Tuning a nanobody against a VRR-NUC domain protein

The target is a bacterial VRR-NUC domain-containing protein: MPGLERDATRWGRRTVTASRCPDDRISEKAFSQLVVDLAHLLGWSVYRTWLSVRSPAGFPDLVLAKPGRPLILAELKSERGRLSPAQEQWLAVLRQVPGIAVFVWRPSDWDAIVAVLQGVGDGAAP

The starting nanobody, numbered sequentially rather than by an antibody scheme: QVQLQESGGGLVQAGGSLRLSCAVSGSISSILIVDWYRQAPGKQRELVASLIYRGIRLYADSVKGRFTITRDNAKNTVYLQMNSLKPEDTAVYYCHAFVDDDDDDDDDDTYWGQGTQVTVSS

The predicted pose of the binder on its target:
Amino acid sequence: MPGLERDATRWGRRTVTASRCPDDRISEKAFSQLVVDLAHLLGWSVYRTWLSVRSPAGFPDLVLAKPGRPLILAELKSERGRLSPAQEQWLAVLRQVPGIAVFVWRPSDWDAIVAVLQGVGDGAAP
Amino acid sequence: QVQLQESGGGLVQAGGSLRLSCAVSGSISSILIVDWYRQAPGKQRELVASLIYRGIRLYADSVKGRFTITRDNAKNTVYLQMNSLKPEDTAVYYCHAFVDDDDDDDDDDTYWGQGTQVTVSS
Repeated sequence: MPGLERDATRWGRRTVTASRCPDDRISEKAFSQLVVDLAHLLGWSVYRTWLSVRSPAGFPDLVLAKPGRPLILAELKSERGRLSPAQEQWLAVLRQVPGIAVFVWRPSDWDAIVAVLQGVGDGAAP
Repeated sequence: QVQLQESGGGLVQAGGSLRLSCAVSGSISSILIVDWYRQAPGKQRELVASLIYRGIRLYADSVKGRFTITRDNAKNTVYLQMNSLKPEDTAVYYCHAFVDDDDDDDDDDTYWGQGTQVTVSS
């Protein structure tokens, strides 16, 4: 009976974790606007990339710039959203570029996003 | 439809206090940001304070230490407590909110109140 200790009671536990952040309920649109607004309020310049016939698919959604900080390129996803192959290809290239910070951000990353944009904990990448 | 109603403005002597309220009503799914702006005669509207998703609070340098933004979730109301008021704080104060709705259209999810006057006399 190897699966009895993993019954549905642990999966069906309705804890209060949703009170912290209902991350899977925040739309990608709302999350994107949240991040943009926070960045502006913290003094970042924000460029939102736009889908067009002249631009390659998959480039990160945001370019964030602030004097004295590394350039940030961020792909924004809903909590359950998946990266496309084009997005993964762009991220793989960009992560090899020295001097920039590259992220995939989801609503559950909110505390880390705030810390990065505030520079708390020096904001150093590992 | 979301509606914002400011209240609590008025005339106060320098050094006094006021508490502004922004009551949010209507078809509310989630309030992600509430800002207070102010506009003095002949000046551009300026950001005063923000209450951002999961409790991040930001203040303009001119009001830090004097103003406090808070939220009462049970009442869907955001407050701006203004202490140690100065004549330079005289302005119309506006509430502004960013709301997540489940609508898939392209409309802005932002709303403005009509404003409440704060006048600080010497």

Every structure and outcome here comes from computed models of the complex, and none has been measured.

The first mutant puts threonine in place of Tyr53 and valine in place of Ile56, both in the nanobody's CDR2. Tyr53 rests against the target's Cys21, Leu34 and Trp110, with a backbone hydrogen bond to Trp110, while Ile56 touches target Val114. The predicted effect is strongly negative, and the model finds no reliable placement for the nanobody. Both new side chains are smaller, so they probably leave hydrophobic surface uncovered.

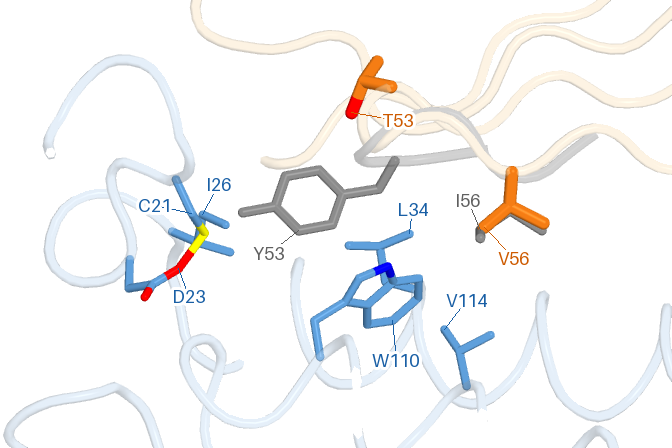
Threonine at 53 and valine at 56 near target Leu34, Trp110 and Val114, with old side chains gray, new ones orange and target residues blue. Only one of the repeated predictions is pictured each time, with dashes for its possible hydrogen bonds; the text goes by what most predictions agree on, which may be fewer bonds.

Next come phenylalanine in place of Leu32, a CDR1 residue that grazes target Ala30 and Leu34, and serine in place of Tyr53. This mutant falls far behind the starting design in the prediction. No convincing complex forms, which suggests that a ring at 32 cannot stand in for the one at 53.

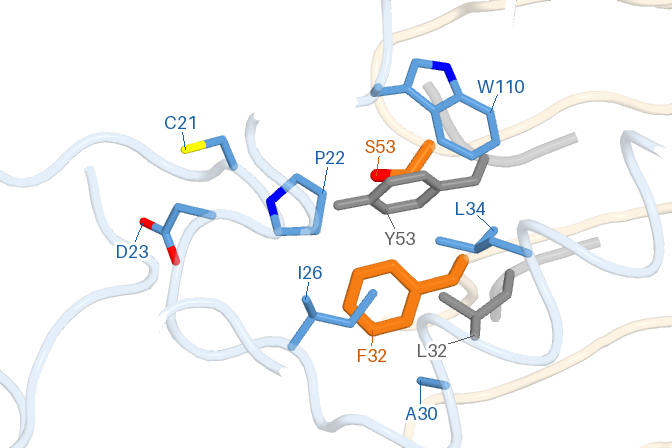
Serine at 53 and phenylalanine at 32, with target Ile26, Ala30, Leu34 and Trp110.

Another mutant has threonine in place of Leu32 and valine in place of both Tyr53 and Leu58, the latter a CDR2 contact for target Leu41 and Leu42. It underperforms badly in silico, and its docking is uncertain. All three side chains shrink, so the loss cannot be assigned to any one.

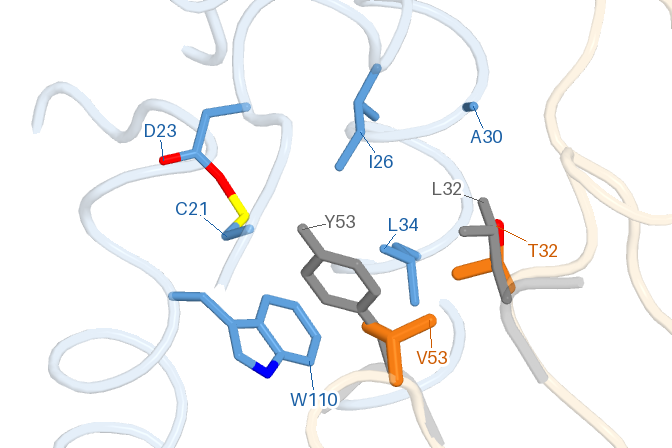
Valine at 53 and threonine at 32, overlaid on the earlier pose near target Ala30, Leu34 and Trp110.

Arginine in place of Ser30, which has no stable contact from CDR1, is paired with leucine in place of Ile56, the neighbor of target Val114. The pair is predicted to be beneficial and becomes the current lead. Arg30 lies against target Arg25 and hydrogen-bonds to its backbone, while Leu56 keeps the Val114 contact. The nanobody shifts, and its Arg54 loses a salt bridge to target Asp111. Arginine's long reach plausibly supplies a new anchor, though the leucine may also contribute.

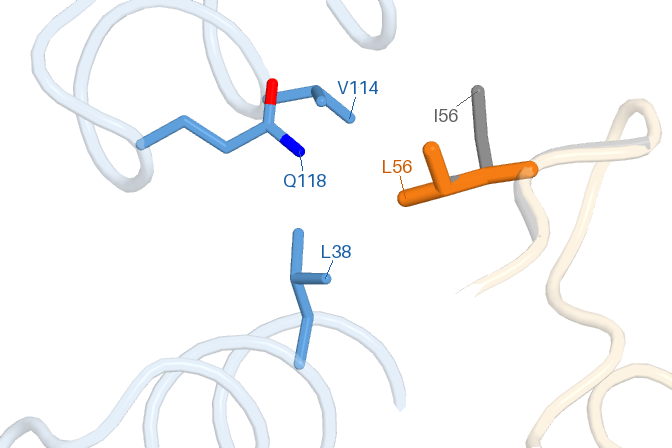
Leucine in place of Ile56, with target Leu38, Val114 and Gln118.

On this background come valine in place of Asp35, leucine in place of Tyr53 and isoleucine in place of Phe98. Asp35 has no regular partner, Tyr53 still meets target Leu34 and Trp110, and Phe98 in CDR3 covers target Ala30, Gln33 and Leu34. The combination is predicted to be severely deleterious, leaving no trustworthy pose. Aliphatic side chains may be poor substitutes for broad rings here, although the change at 35 could matter too.

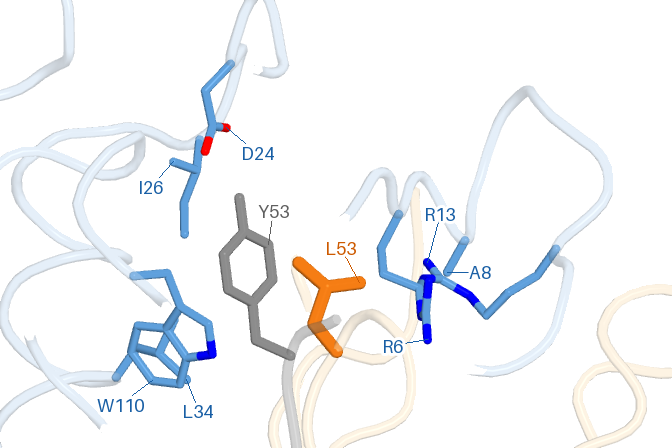
Leucine in place of Tyr53, overlaid on the earlier pose near target Ile26, Leu34 and Trp110.

The next mutant carries aspartate in place of Tyr53 and lysine in place of Arg57, a CDR2 residue with no lasting target contact. It comes out far behind in the prediction, and the model cannot settle on a binding mode. The lysine preserves its position's charge, so the likelier cause is a short, charged aspartate facing the target's nonpolar Leu34 and Trp110.

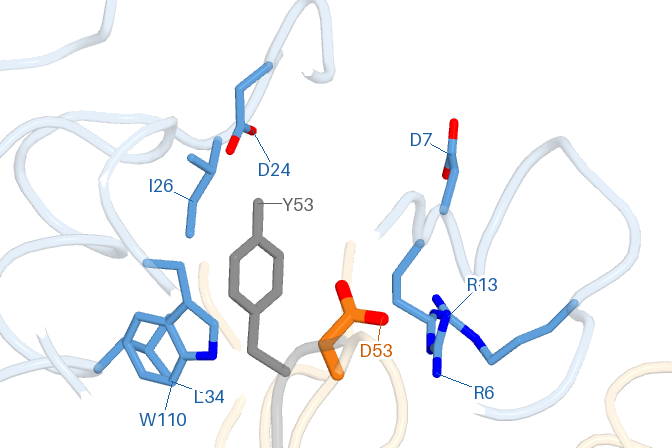
Aspartate in place of Tyr53, overlaid on the earlier pose near target Asp24, Leu34 and Trp110.

Phenylalanine in place of Ile52 arrives with leucine in place of Asp101. Ile52, in CDR2, touches target Leu41 and Trp110, whereas Asp101, in CDR3, has no consistent contact. The mutant outperforms the current lead in silico, and both mutations are kept. In an adjusted pose, Phe52 retains the old partners and adds target Leu34 and Leu38, while Leu101 stays unengaged. The larger ring probably fills the hydrophobic space between the target's helices more completely.

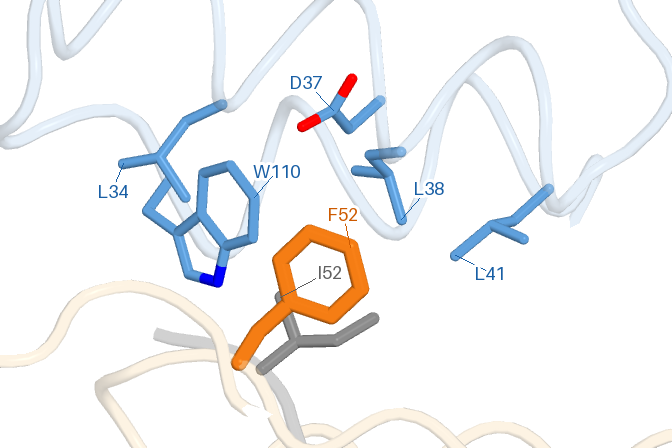
Phenylalanine in place of Ile52 among target Leu34, Asp37, Leu38, Leu41 and Trp110.

Two residues without steady target partners change next, with alanine in place of Val34 in CDR1 and valine in place of Asp108 in CDR3. The predicted effect is positive, making this the current lead. Val108 settles against target Lys29 and Ala30. As the pose moves, the nanobody's Arg30 gains target Ile26 and its Leu32 loosens from target Leu34. Valine likely suits alanine's methyl group and the hydrocarbon part of lysine, but the smaller residue at 34 may share the credit.

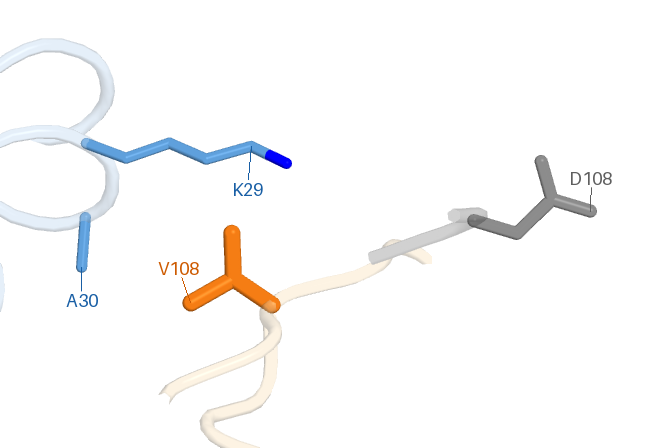
Valine in place of Asp108 beside target Lys29 and Ala30.

Also in CDR3, leucine goes in place of Asp100, which brushes target Arg25, and asparagine in place of Asp106, which contacts target Ser27. This mutant underperforms in silico. Leu100 finds no stable partner, and Asn106 only skims Arg25. The shifted nanobody loses Arg30's contact with target Ile26, along with Tyr53's hydrogen bond and Arg54's salt bridge to target Asp23. Removing acidic residues from this loop is apparently not helpful in itself.

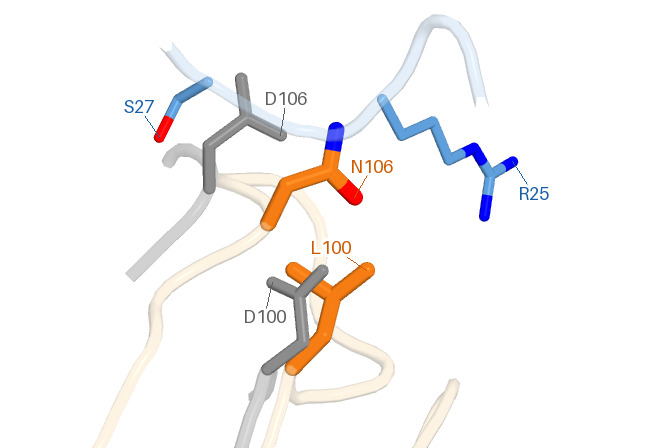
Asparagine at 106 and leucine at 100, with target Arg25 and Ser27.

Isoleucine in place of Leu32 is then combined with methionine in place of Phe98. At this stage Leu32 lightly touches target Ala30 and Leu34, and Phe98 leans on target Gln33. The prediction puts the mutant far behind. Met98 keeps Gln33, Ile32 meets target Ile26, Ala30 and Leu34, and Leu56 gains target Leu38. However, the pose moves, again breaking the polar links to target Asp23 and Arg30's contact with Ile26. The added packing may come at the expense of a better overall fit.

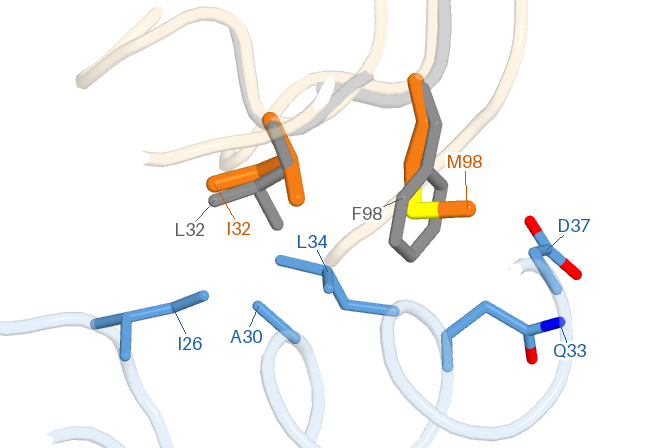
Methionine at 98 and isoleucine at 32, with target Ile26, Ala30, Gln33 and Leu34.

The following mutant has serine in place of Ile33, glutamate in place of Asp100 and glycine in place of Asp109. Ile33, in CDR1, sits against target Leu34 and Asp37, Asp100 grazes target Arg25, and Asp109 now has no steady partner. The set is predicted to be beneficial and is carried forward. Ser33 only brushes Leu34, and neither Glu100 nor Gly109 holds a contact. Elsewhere, Arg30 gains a hydrogen bond to the backbone of target Pro22, Leu32 regains Leu34, and Arg54 packs against target Asp23. In exchange, Arg30 releases target Ile26, Tyr53 loses a hydrogen bond to Asp23, and Arg54 loses a salt bridge it had regained with target Asp111. These trades do not clearly explain the improvement.

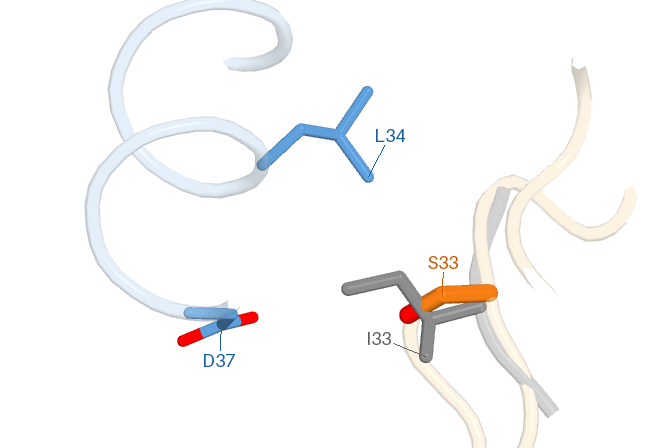
Serine in place of Ile33, with target Leu34 and Asp37.

Isoleucine in place of Arg30 comes with valine in place of Ala34 and threonine in place of Arg57. Of the old residues, only Arg30 engages the target, through the backbone of Pro22 and Arg25. The predicted effect is negative. Ile30 touches target Ile26, but its side chain cannot donate hydrogen bonds, a plausible reason for the decline. The pose and CDR2 contacts also rearrange, and the other mutations may play a part.

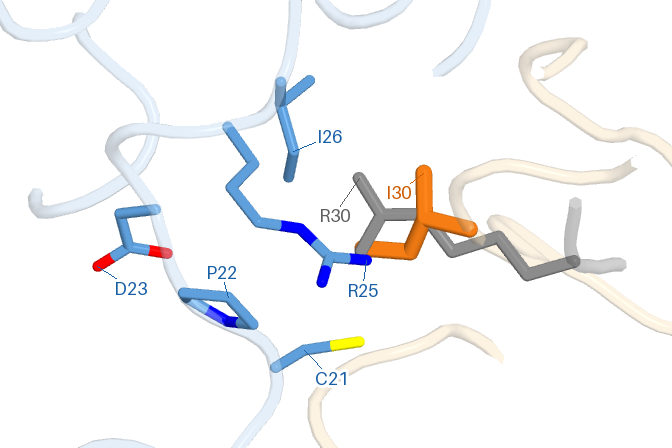
Isoleucine in place of Arg30 near target Pro22, Arg25 and Ile26.

Leucine next goes in place of both Phe52 and Phe98. Phe52 spans target Leu34, Asp37, Leu38, Leu41 and Trp110, while Phe98 covers target Ala30, Gln33 and Leu34. The mutant comes out behind in the prediction. Leu52 holds only Leu41, Leu98 loses Ala30, and the shifted nanobody gives up its hydrogen bond to target Pro22 and a salt bridge to target Asp24. Leucine seems too small to cover what the rings do.

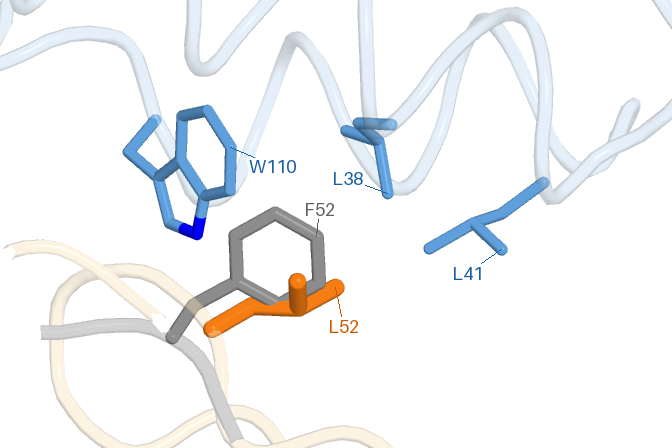
Leucine in place of Phe52, with target Leu38, Leu41 and Trp110.

Phenylalanine in place of Leu56, which touches target Leu38 and Val114, is paired with lysine in place of the unengaged Arg57. The change is predicted to be neutral, so the current lead stays. Phe56 keeps both partners and reaches target Gln118, while framework residue Leu47 loses target Leu41. There appears to be room for a ring, with the gain and loss perhaps canceling.

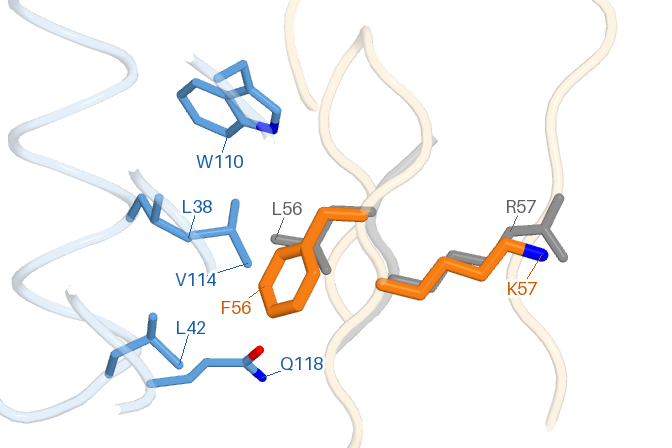
Phenylalanine at 56 and lysine at 57, with target Leu38, Val114 and Gln118.

Another mutant puts asparagine in place of Phe52, on the target's leucine-rich patch, and histidine in place of Tyr53, which now contacts target Asp23, Ile26 and Leu34 and hydrogen-bonds to the Asp23 backbone. It is predicted to be strongly deleterious, and no dependable complex emerges. Smaller, more polar side chains probably match this largely hydrophobic surface poorly.

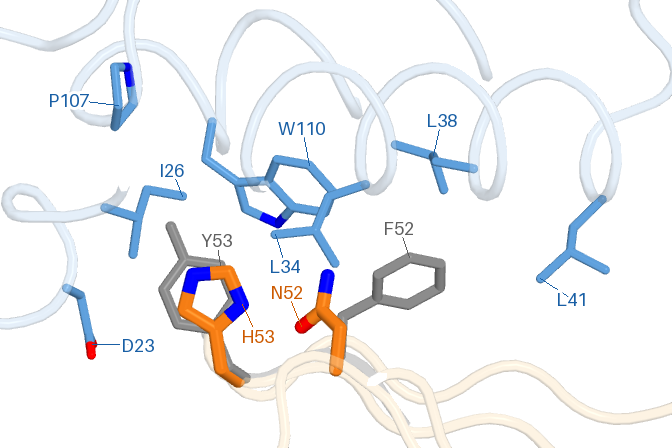
Histidine at 53 and asparagine at 52, overlaid on the earlier pose near target Asp23, Leu34, Leu38 and Trp110.

The best design overall, far ahead of the start in the prediction, carries Arg30, Ser33, Ala34, Phe52, Leu56, Glu100, Leu101, Val108 and Gly109: QVQLQESGGGLVQAGGSLRLSCAVSGSISRILSADWYRQAPGKQRELVASLFYRGLRLYADSVKGRFTITRDNAKNTVYLQMNSLKPEDTAVYYCHAFVELDDDDDDVGTYWGQGTQVTVSS

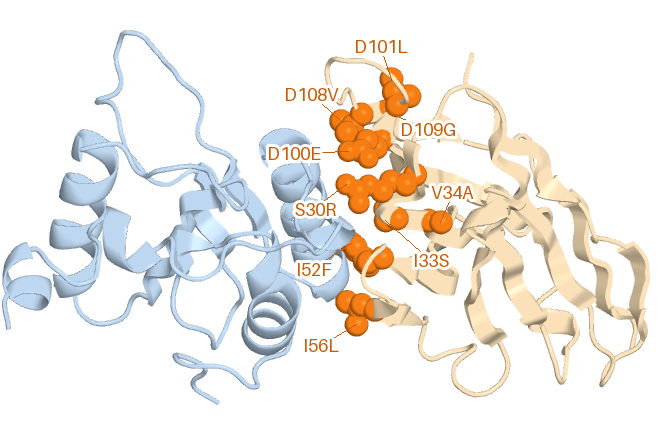
The final complex, with the target pale blue, the nanobody pale orange and side chains that differ from the start as orange spheres.

Against this target, the predictions favor an aromatic core: Phe52 across target Leu34, Leu38, Leu41 and Trp110, Tyr53 by target Asp23, Ile26 and Leu34, and Phe98 along the helix bearing Ala30 and Gln33. The nanobody's leucines at 32, 47, 56 and 58 extend the hydrophobic contact, and Val108 covers target Lys29 and Ala30. For polar contacts, the models favor long hydrogen-bond donors, with Arg30 reaching the backbone of target Pro22 and Arg25, and Arg54 pairing with target Asp24.

The predictions argue against smaller or more polar replacements for the aromatic residues. Every mutant lacking Tyr53 fares far worse, although each also carries other mutations. Extra contacts alone are a poor guide, since more bulk at 56 brings no evident gain and added packing at 32 can accompany a worse predicted fit.